The target was a cyclase, possibly one domain of a larger protein. Its site was a surface of loops and strands bordered by a helix, and the binder was a nanobody (VHH). Every structure and every shift in binding described here came from computation, not measurement.

Target sequence: MSLETNKELIRRFYTEIDAGNIDALDELVDENYLDHSPAPFPGLEASGREGLKQEFRLFWEATPGTHRIEDQVAEGDKVVTRLLCSGTHTGDLPGIPATGNRMEMTATVIHRIENGRIAEKWSDKDVLAMLQQLGVIPAATR

Starting nanobody: EVQLVESGGGVVQPGGSLRLSCVASRITVSDYDMAWYRQTPGNQRDWLATITPGGRTNYADSVKGRFTVSRDNAKNTVYLQMNSLRPEDTALYYCRDVDDDYWGQGTLVTVSS

The two are predicted to dock like this:
Amino acid sequence: MSLETNKELIRRFYTEIDAGNIDALDELVDENYLDHSPAPFPGLEASGREGLKQEFRLFWEATPGTHRIEDQVAEGDKVVTRLLCSGTHTGDLPGIPATGNRMEMTATVIHRIENGRIAEKWSDKDVLAMLQQLGVIPAATR
Amino acid sequence: EVQLVESGGGVVQPGGSLRLSCVASRITVSDYDMAWYRQTPGNQRDWLATITPGGRTNYADSVKGRFTVSRDNAKNTVYLQMNSLRPEDTALYYCRDVDDDYWGQGTLVTVSS
């Protein structure tokens, strides 16, 4: 697989989930997908690709929004994507009732690609900024 | 300077209805996410409803089915129709431009027998 083909796979992945097309992950994500940074939500019972689909359904309902790609770098079987995630908090998150706030959060995500499918993920997300925008913790400055 | 001016608050019996209005100046309400909140003394403001530029609406579970947010673009006004009011709906109600984080001064709604 070319490095550009791997980047295109990740771009399509974000396009499909932003459109709410969660079942498109059947073509894009390996059945045994491993997320090293999973979000802990009650009721998430499946692992692998099915676990990822459940996670995205929860987020899509609680914080509908988009993933804007700011940068991509690819080497070997990995793609690194720098994202600006944005959404509106109009559904409940665990421990955080809907606030109606707009939010933006930066993220850096590493995906490993195998056999033309996403196989593994590592991510770092600016959760502090998100919690401040949701009013869960105070903003440091204004 | 953007201003949001709420009106339509007042005293009403349980089970009654009120319609709140939010008249905006220096913004066009159809360009922004516009929302309603309420606040009781000593508590944070609770989100109630949002209307988007495209006209899509979202509601907090506590008011879904009883409250309706709407907009009149010709009057540059956002409305909150409140039906089946309960004593626990007593609060100061605020209009907000969510995108720019502007708030009105609030209008008081009192639901009491």
């Amino acid at each position: 697989m070319s490095l550009e083909t791997n980047k295109e796979l990740i771009r399509r992945f974000y396009t499909e989930i932003d459109a709410g097309n969660i079942d498109a992950l059947d073509e894009l994500v390996d059945e045994n997908y491993l997320d090293h940074s999973p979000a802990p939500f009650p009721g998430l019972e499946a692992s692998g690709r099915e676990g990822l689909k459940q996670e995205f359904r929860l987020f899509w309902e609680a914080t509908p929004g988009t993933h804007r790609i700011e940068d991509q770098v690819a080497e070997g079987d990995k793609v690194v994507t720098r994202l600006l995630c944005s959404g509106t908090h109009t559904g409940d998150l665990p421990g955080i009732p809907a606030t109606g706030n707009r939010m933006e959060m930066t993220a850096t995500v590493i995906h490993r690609i195998e056999n033309g499918r996403i196989a593994e993920k590592w991510s770092d997300k600016d959760v502090l900024a998100m919690l401040q925008q949701l009013g869960v913790i105070p903003a440091a400055t204004r | 300077e953007v201003q949001l001016v709420e009106s339509g608050g007042g005293v009403v019996q349980p089970g009654g209805s009120l319609r709140l209005s939010c008249v905006a100046s220096r913004i066009t309400v159809s360009d922004y996410d516009m929302a309603w909140y309420r606040q009781t003394p000593g508590n944070q403001r609770d989100w109630l409803a949002t209307i988007t530029p495209g006209g899509r609406t979202n509601y907090a579970d506590s008011v879904k089915g009883r409250f309706t947010v709407s907009r009149d673009n010709a009057k540059n006004t956002v409305y909150l129709q409140m039906n089946s009011l309960r004593p626990e709906d007593t609060a100061l109600y605020y209009c907000r431009d969510v995108d720019d984080d502007y708030w009105g001064q609030g209008t008081l709604v009192t639901v009491s027998s």

Numbering is sequential along each chain and follows no antibody scheme. At the start, the nanobody's framework residue Trp47 lay against target Thr90, Ala98, Thr99 and Gly100, and its Tyr37 hydrogen-bonded to the Thr99 backbone. Framework Asp61 sat near the like charge of target Asp92. Each mutant was made from, and compared with, the best design so far, called the working design.

## Mutant 1: N58P and R96S

Asn58, in the nanobody's CDR2, rested on target Thr90, while Arg96 in CDR3 hydrogen-bonded to target Asn101. With proline and serine in their places, the mutant ranked worse. It could not be placed reliably on the target, but serine was probably too short to reach Asn101.

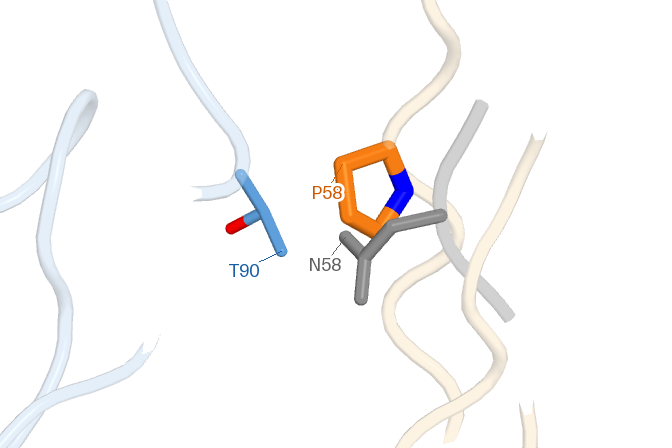
N58P beside target Thr90, with the old side chain gray, the new one orange and target residues blue. The close-ups each come from a single predicted structure, whose polar contacts are dashed; a bond that most other predictions lack is treated as absent in the text.

## Mutant 2: N58S and R96Y

Serine replaced the asparagine against target Thr90, and tyrosine the arginine bonded to target Asn101. The pair was computed to be unfavorable, and its binding geometry was uncertain. Tyrosine can donate a hydrogen bond, though its rigid ring may have lacked arginine's flexible reach.

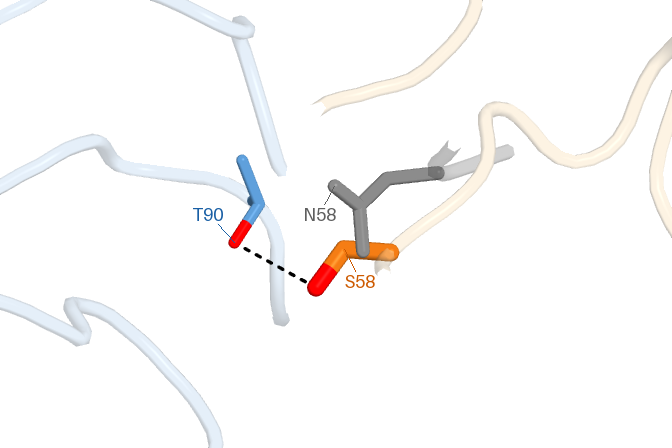
N58S beside target Thr90.

## Mutant 3: N58D and R96A

The same two residues, partners of target Thr90 and Asn101, became aspartate and alanine. This mutant ranked lower and gave no dependable complex. Alanine's side chain cannot hydrogen-bond, but the added negative charge at position 58 may also have mattered.

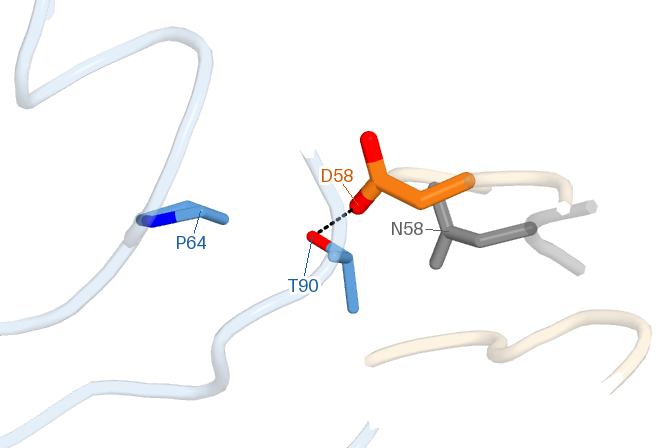
N58D with target Pro64 and Thr90.

## Mutant 4: D33N and N58F

Asp33 in CDR1 had only grazed target Thr88, and Asn58 had touched target Thr90 alone. With asparagine and phenylalanine in these positions, the nanobody was predicted to bind far better and became the working design.

Asn33 settled against Thr88, and the Phe58 ring spanned target Glu61, Pro64 and Thr90. Nearby, nanobody Thr50 gained contact with Thr90, while nanobody Arg56 formed a salt bridge with Glu61 and a hydrogen bond to the backbone of target Trp60. Aromatic rings pack well against proline, so phenylalanine plausibly seated CDR2 against the helix, although removing the charge at position 33 may have shared in the gain.

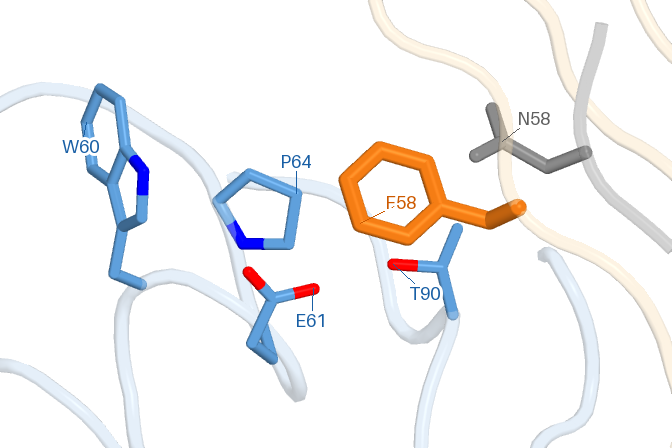
N58F among target Trp60, Glu61, Pro64 and Thr90.

## Mutant 5: R96G and D99E

In CDR3, glycine replaced the arginine bonded to target Asn101, and glutamate replaced Asp99, which brushed target Arg102. The result ranked far worse, with no trustworthy placement. A lost hydrogen bond, a looser backbone or the longer acid could each have contributed.

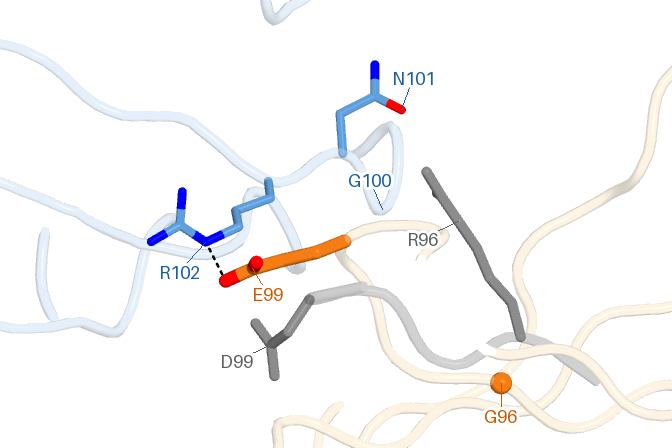
R96G and D99E with target Gly100, Asn101 and Arg102.

## Mutant 6: F58I

A single substitution put isoleucine in place of the ring covering target Glu61, Pro64 and Thr90. It was computed to be strongly unfavorable. Ile58 reached only Thr90, nanobody Thr50 lost its contact there, and nanobody Arg56 let go of target Trp60. Hydrophobicity alone was apparently insufficient: the broad, flat ring seemed to support its neighbors' contacts as well as its own.

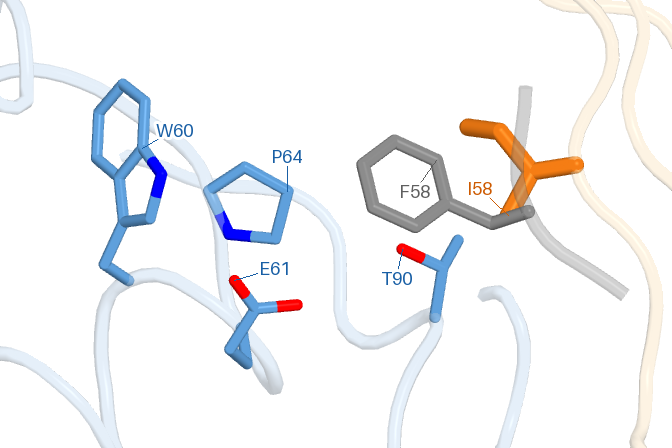
F58I among target Trp60, Glu61, Pro64 and Thr90.

## Mutant 7: F58L and R96V

Leucine took over from the ring on target Glu61, Pro64 and Thr90, and valine from the arginine at target Asn101. The mutant ranked far lower. Its contacts were unresolved, but giving up both an aromatic face and a hydrogen-bond donor was a likely cost.

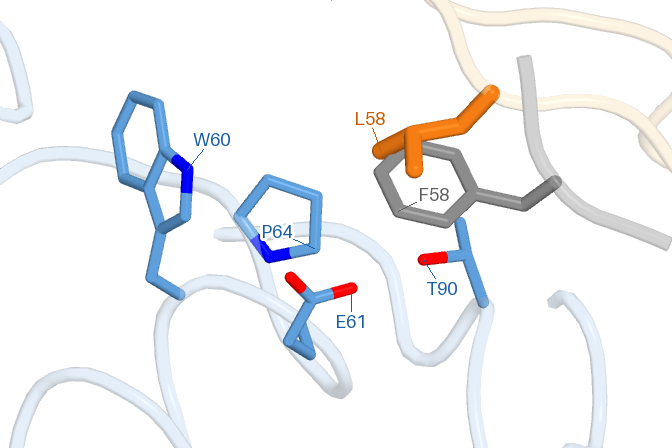
F58L with target Trp60, Glu61, Pro64 and Thr90.

## Mutant 8: F58Y and R96N

The ring against target Glu61, Pro64 and Thr90 received a hydroxyl, and the partner of target Asn101 was shortened to asparagine. Predicted binding was far worse, and no clear arrangement emerged. Since losing Arg96 might have accounted for this, tyrosine could not be judged separately.

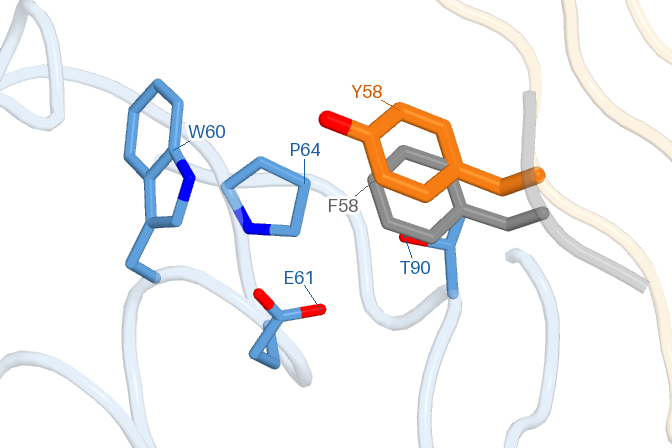
F58Y near target Trp60, Glu61, Pro64 and Thr90.

## Mutant 9: R56W and F58M

Nanobody Arg56 had held target Trp60 and Glu61, with Phe58 packed alongside. Changing them to tryptophan and methionine was computed to be highly unfavorable and left the complex ill-defined. Neither could form a salt bridge with Glu61, and flexible methionine was probably a poor stand-in for a ring.

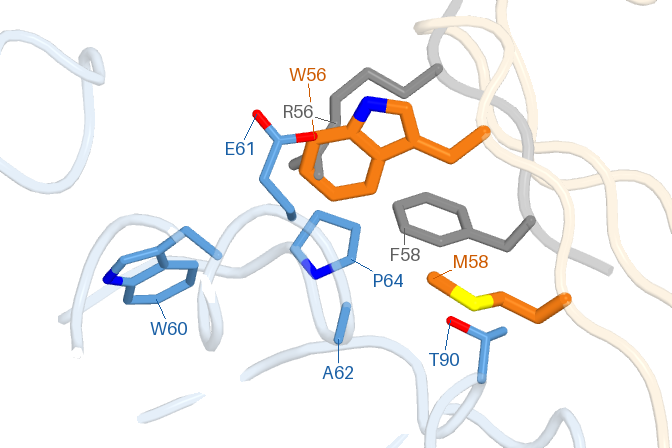
R56W and F58M with target Trp60, Glu61, Pro64 and Thr90.

## Mutant 10: N33V and G54N

Valine replaced Asn33, which lay on target Thr88, and asparagine replaced Gly54, a CDR2 residue without a lasting target contact. The mutant ranked higher, and both substitutions entered the working design. Val33 only skimmed Thr88 and Asn54 found no steady partner, so the contacts did not explain the gain.

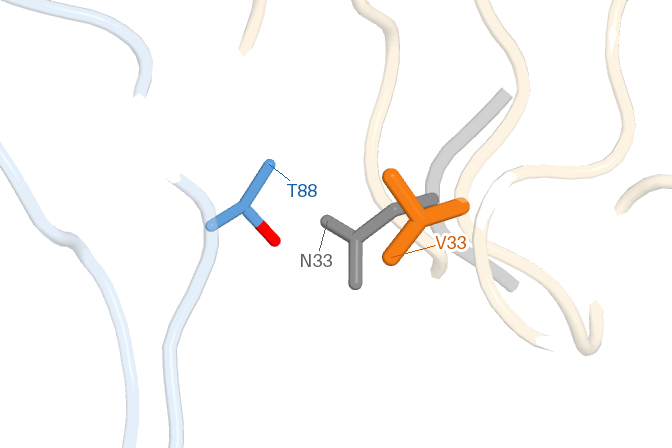
N33V beside target Thr88.

## Mutant 11: V33L and T50D

Val33, at the edge of target Thr88, grew to leucine, and Thr50, resting on target Thr90, became aspartate. This nanobody was predicted to bind far worse and had no reliable orientation. Burying a carboxylate beside Thr90 may have been costly, though the larger leucine could also have interfered.

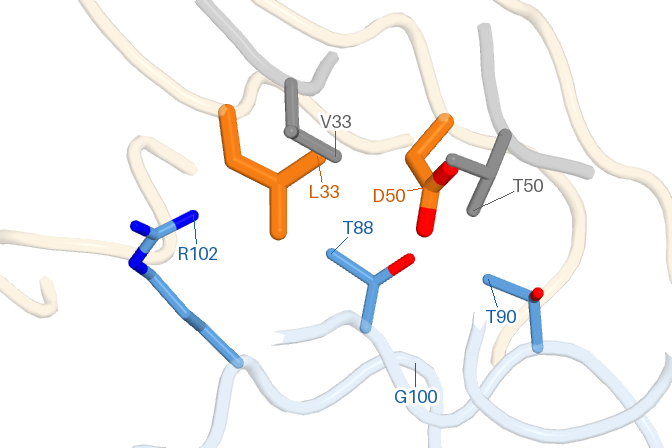
V33L and T50D with target Thr88, Thr90, Gly100 and Arg102.

## Mutant 12: V98L and D99R

In CDR3, Val98 had leaned on target Asn101 and Arg102, and Asp99 had lightly touched Arg102. With leucine and arginine there, the mutant ranked far worse. The modelled complex was doubtful, but repulsion between the new arginine and Arg102 was a plausible cause, as was crowding by leucine.

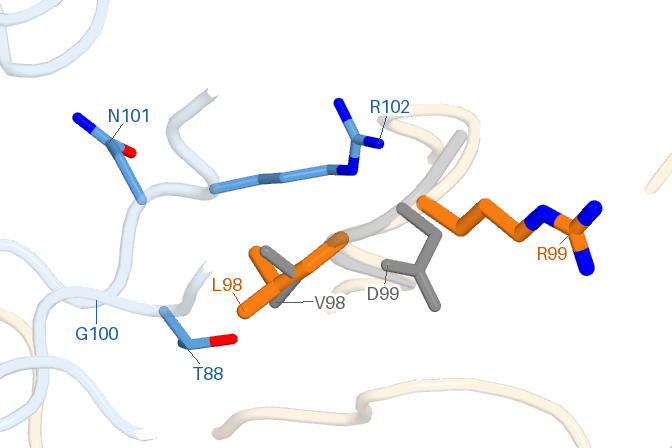
V98L and D99R laid onto the earlier design's pose, near target Thr88, Gly100, Asn101 and Arg102.

## Mutant 13: T28I and V33D

Two CDR1 residues changed: Thr28, which made no steady contact, and Val33, which grazed target Thr88. The combination ranked far lower. Ile28 stayed clear of the target, while Asp33 gained a hydrogen bond to Thr88. That bond may not have repaid the cost of stripping water from a charge, although Asp33 was not tested alone.

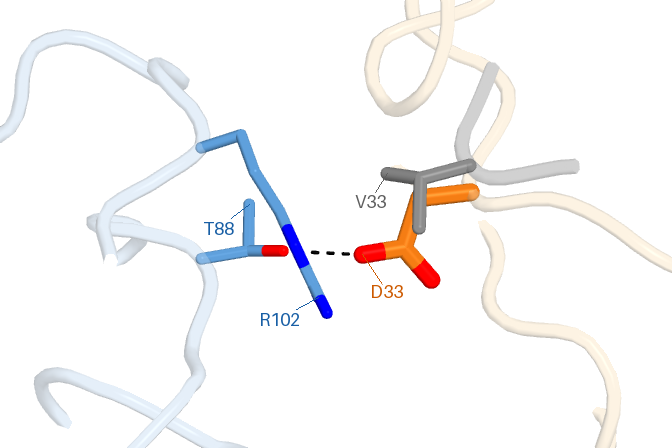
V33D with target Thr88 and Arg102.

## Mutant 14: T50L and R56Y

Leucine replaced the threonine on target Thr90, and tyrosine the arginine engaging target Trp60 and Glu61. Together they were computed to be very unfavorable, with no credible placement. Loss of the salt bridge and extra bulk at position 50 were both possible reasons.

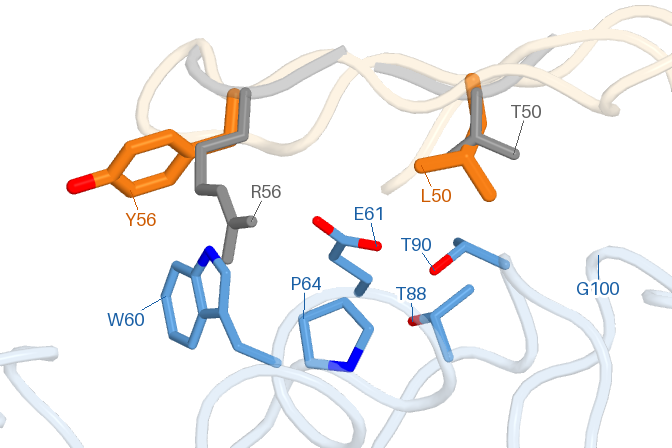
T50L and R56Y with target Trp60, Glu61, Pro64 and Thr90.

## Mutant 15: T52L

Thr52 in CDR2, which had no persistent target contact, became leucine. The mutant was predicted to bind better and was kept as the working design. Leu52 reached target Pro64, and its longer, nonpolar side chain probably extended the hydrophobic patch that nanobody Phe58 formed there.

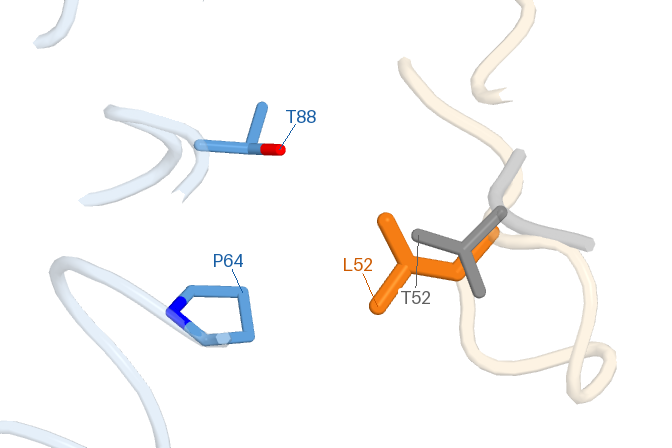
T52L near target Pro64 and Thr88.

## Mutant 16: D99N

In the working design, Asp99 now formed a salt bridge with target Arg102. The mutant carrying its neutral amide ranked far worse. The nanobody adopted a different pose, with Asn99 against target Leu128. Because the two side chains are similar in size, the charge itself probably helped hold CDR3 in place.

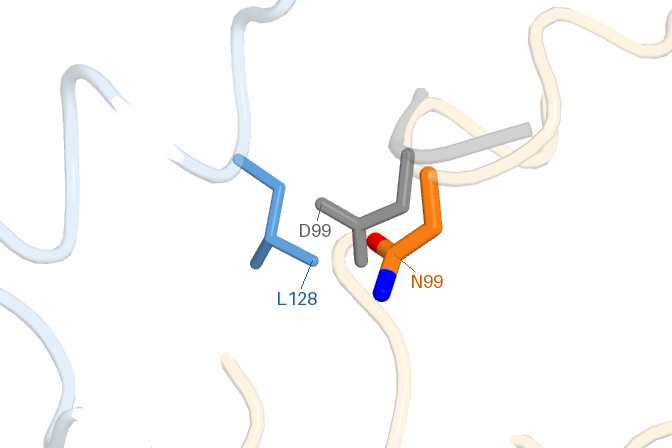
D99N near target Leu128, with the old binder laid onto the new pose.

## Mutant 17: R56M and F58N

Methionine replaced the arginine on target Trp60 and Glu61, and asparagine the ring across target Glu61, Pro64 and Thr90. The pair ranked far lower. No convincing complex formed, presumably because both the charge and the aromatic surface facing the helix were gone.

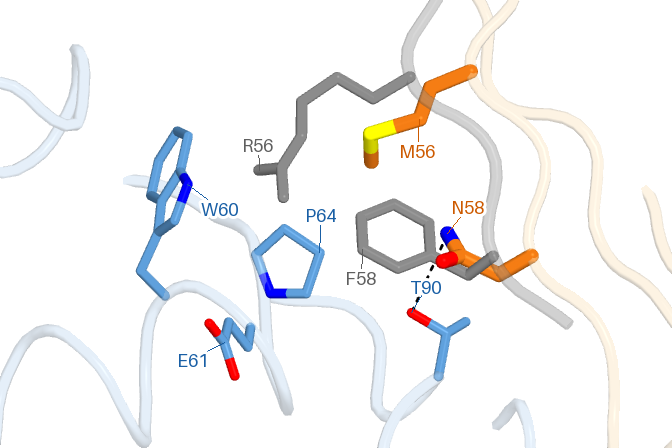
R56M and F58N among target Trp60, Glu61, Pro64 and Thr90.

## What the predictions favored

The best design was mutant 15, which carried D33V, T52L, G54N and N58F relative to the start. It ranked far better than the starting nanobody, and its interface was predicted with confidence.

Final nanobody: EVQLVESGGGVVQPGGSLRLSCVASRITVSDYVMAWYRQTPGNQRDWLATILPNGRTFYADSVKGRFTVSRDNAKNTVYLQMNSLRPEDTALYYCRDVDDDYWGQGTLVTVSS

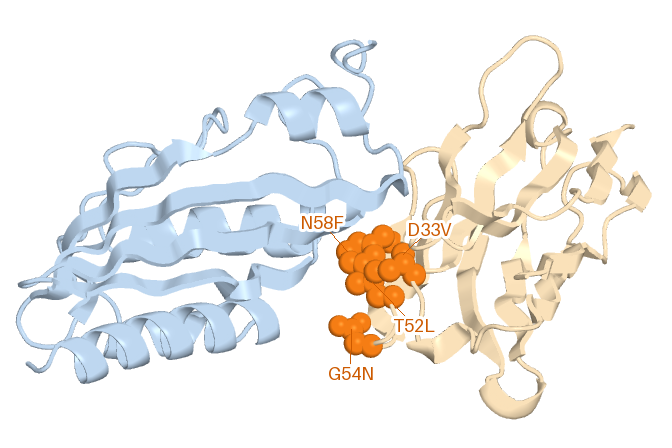
The final complex, with the target pale blue, the nanobody pale orange and side chains that differ from the start as orange spheres.

The predictions favored a binder that held both the helix and the strands of this site. In CDR2, that meant a phenylalanine ring at 58 across target Glu61, Pro64 and Thr90, a nonpolar leucine at 52 on Pro64, a small neutral threonine at 50 on Thr90, and arginine at 56 for Trp60 and Glu61. In CDR3, it meant arginine at 96 bonded to target Asn101, with compact valine at 98 and negatively charged aspartate at 99 against target Arg102. Framework Tyr37 and Trp47 held the target loop around Thr99 and were never varied.

Single substitutions supported the choices at binder positions 52, 58 and 99, whereas the rest were inferred from paired changes. The predictions argued most clearly against losing the ring at 58 or the negative charge at 99, and more tentatively against replacing either arginine or placing an acid at 33 or 50.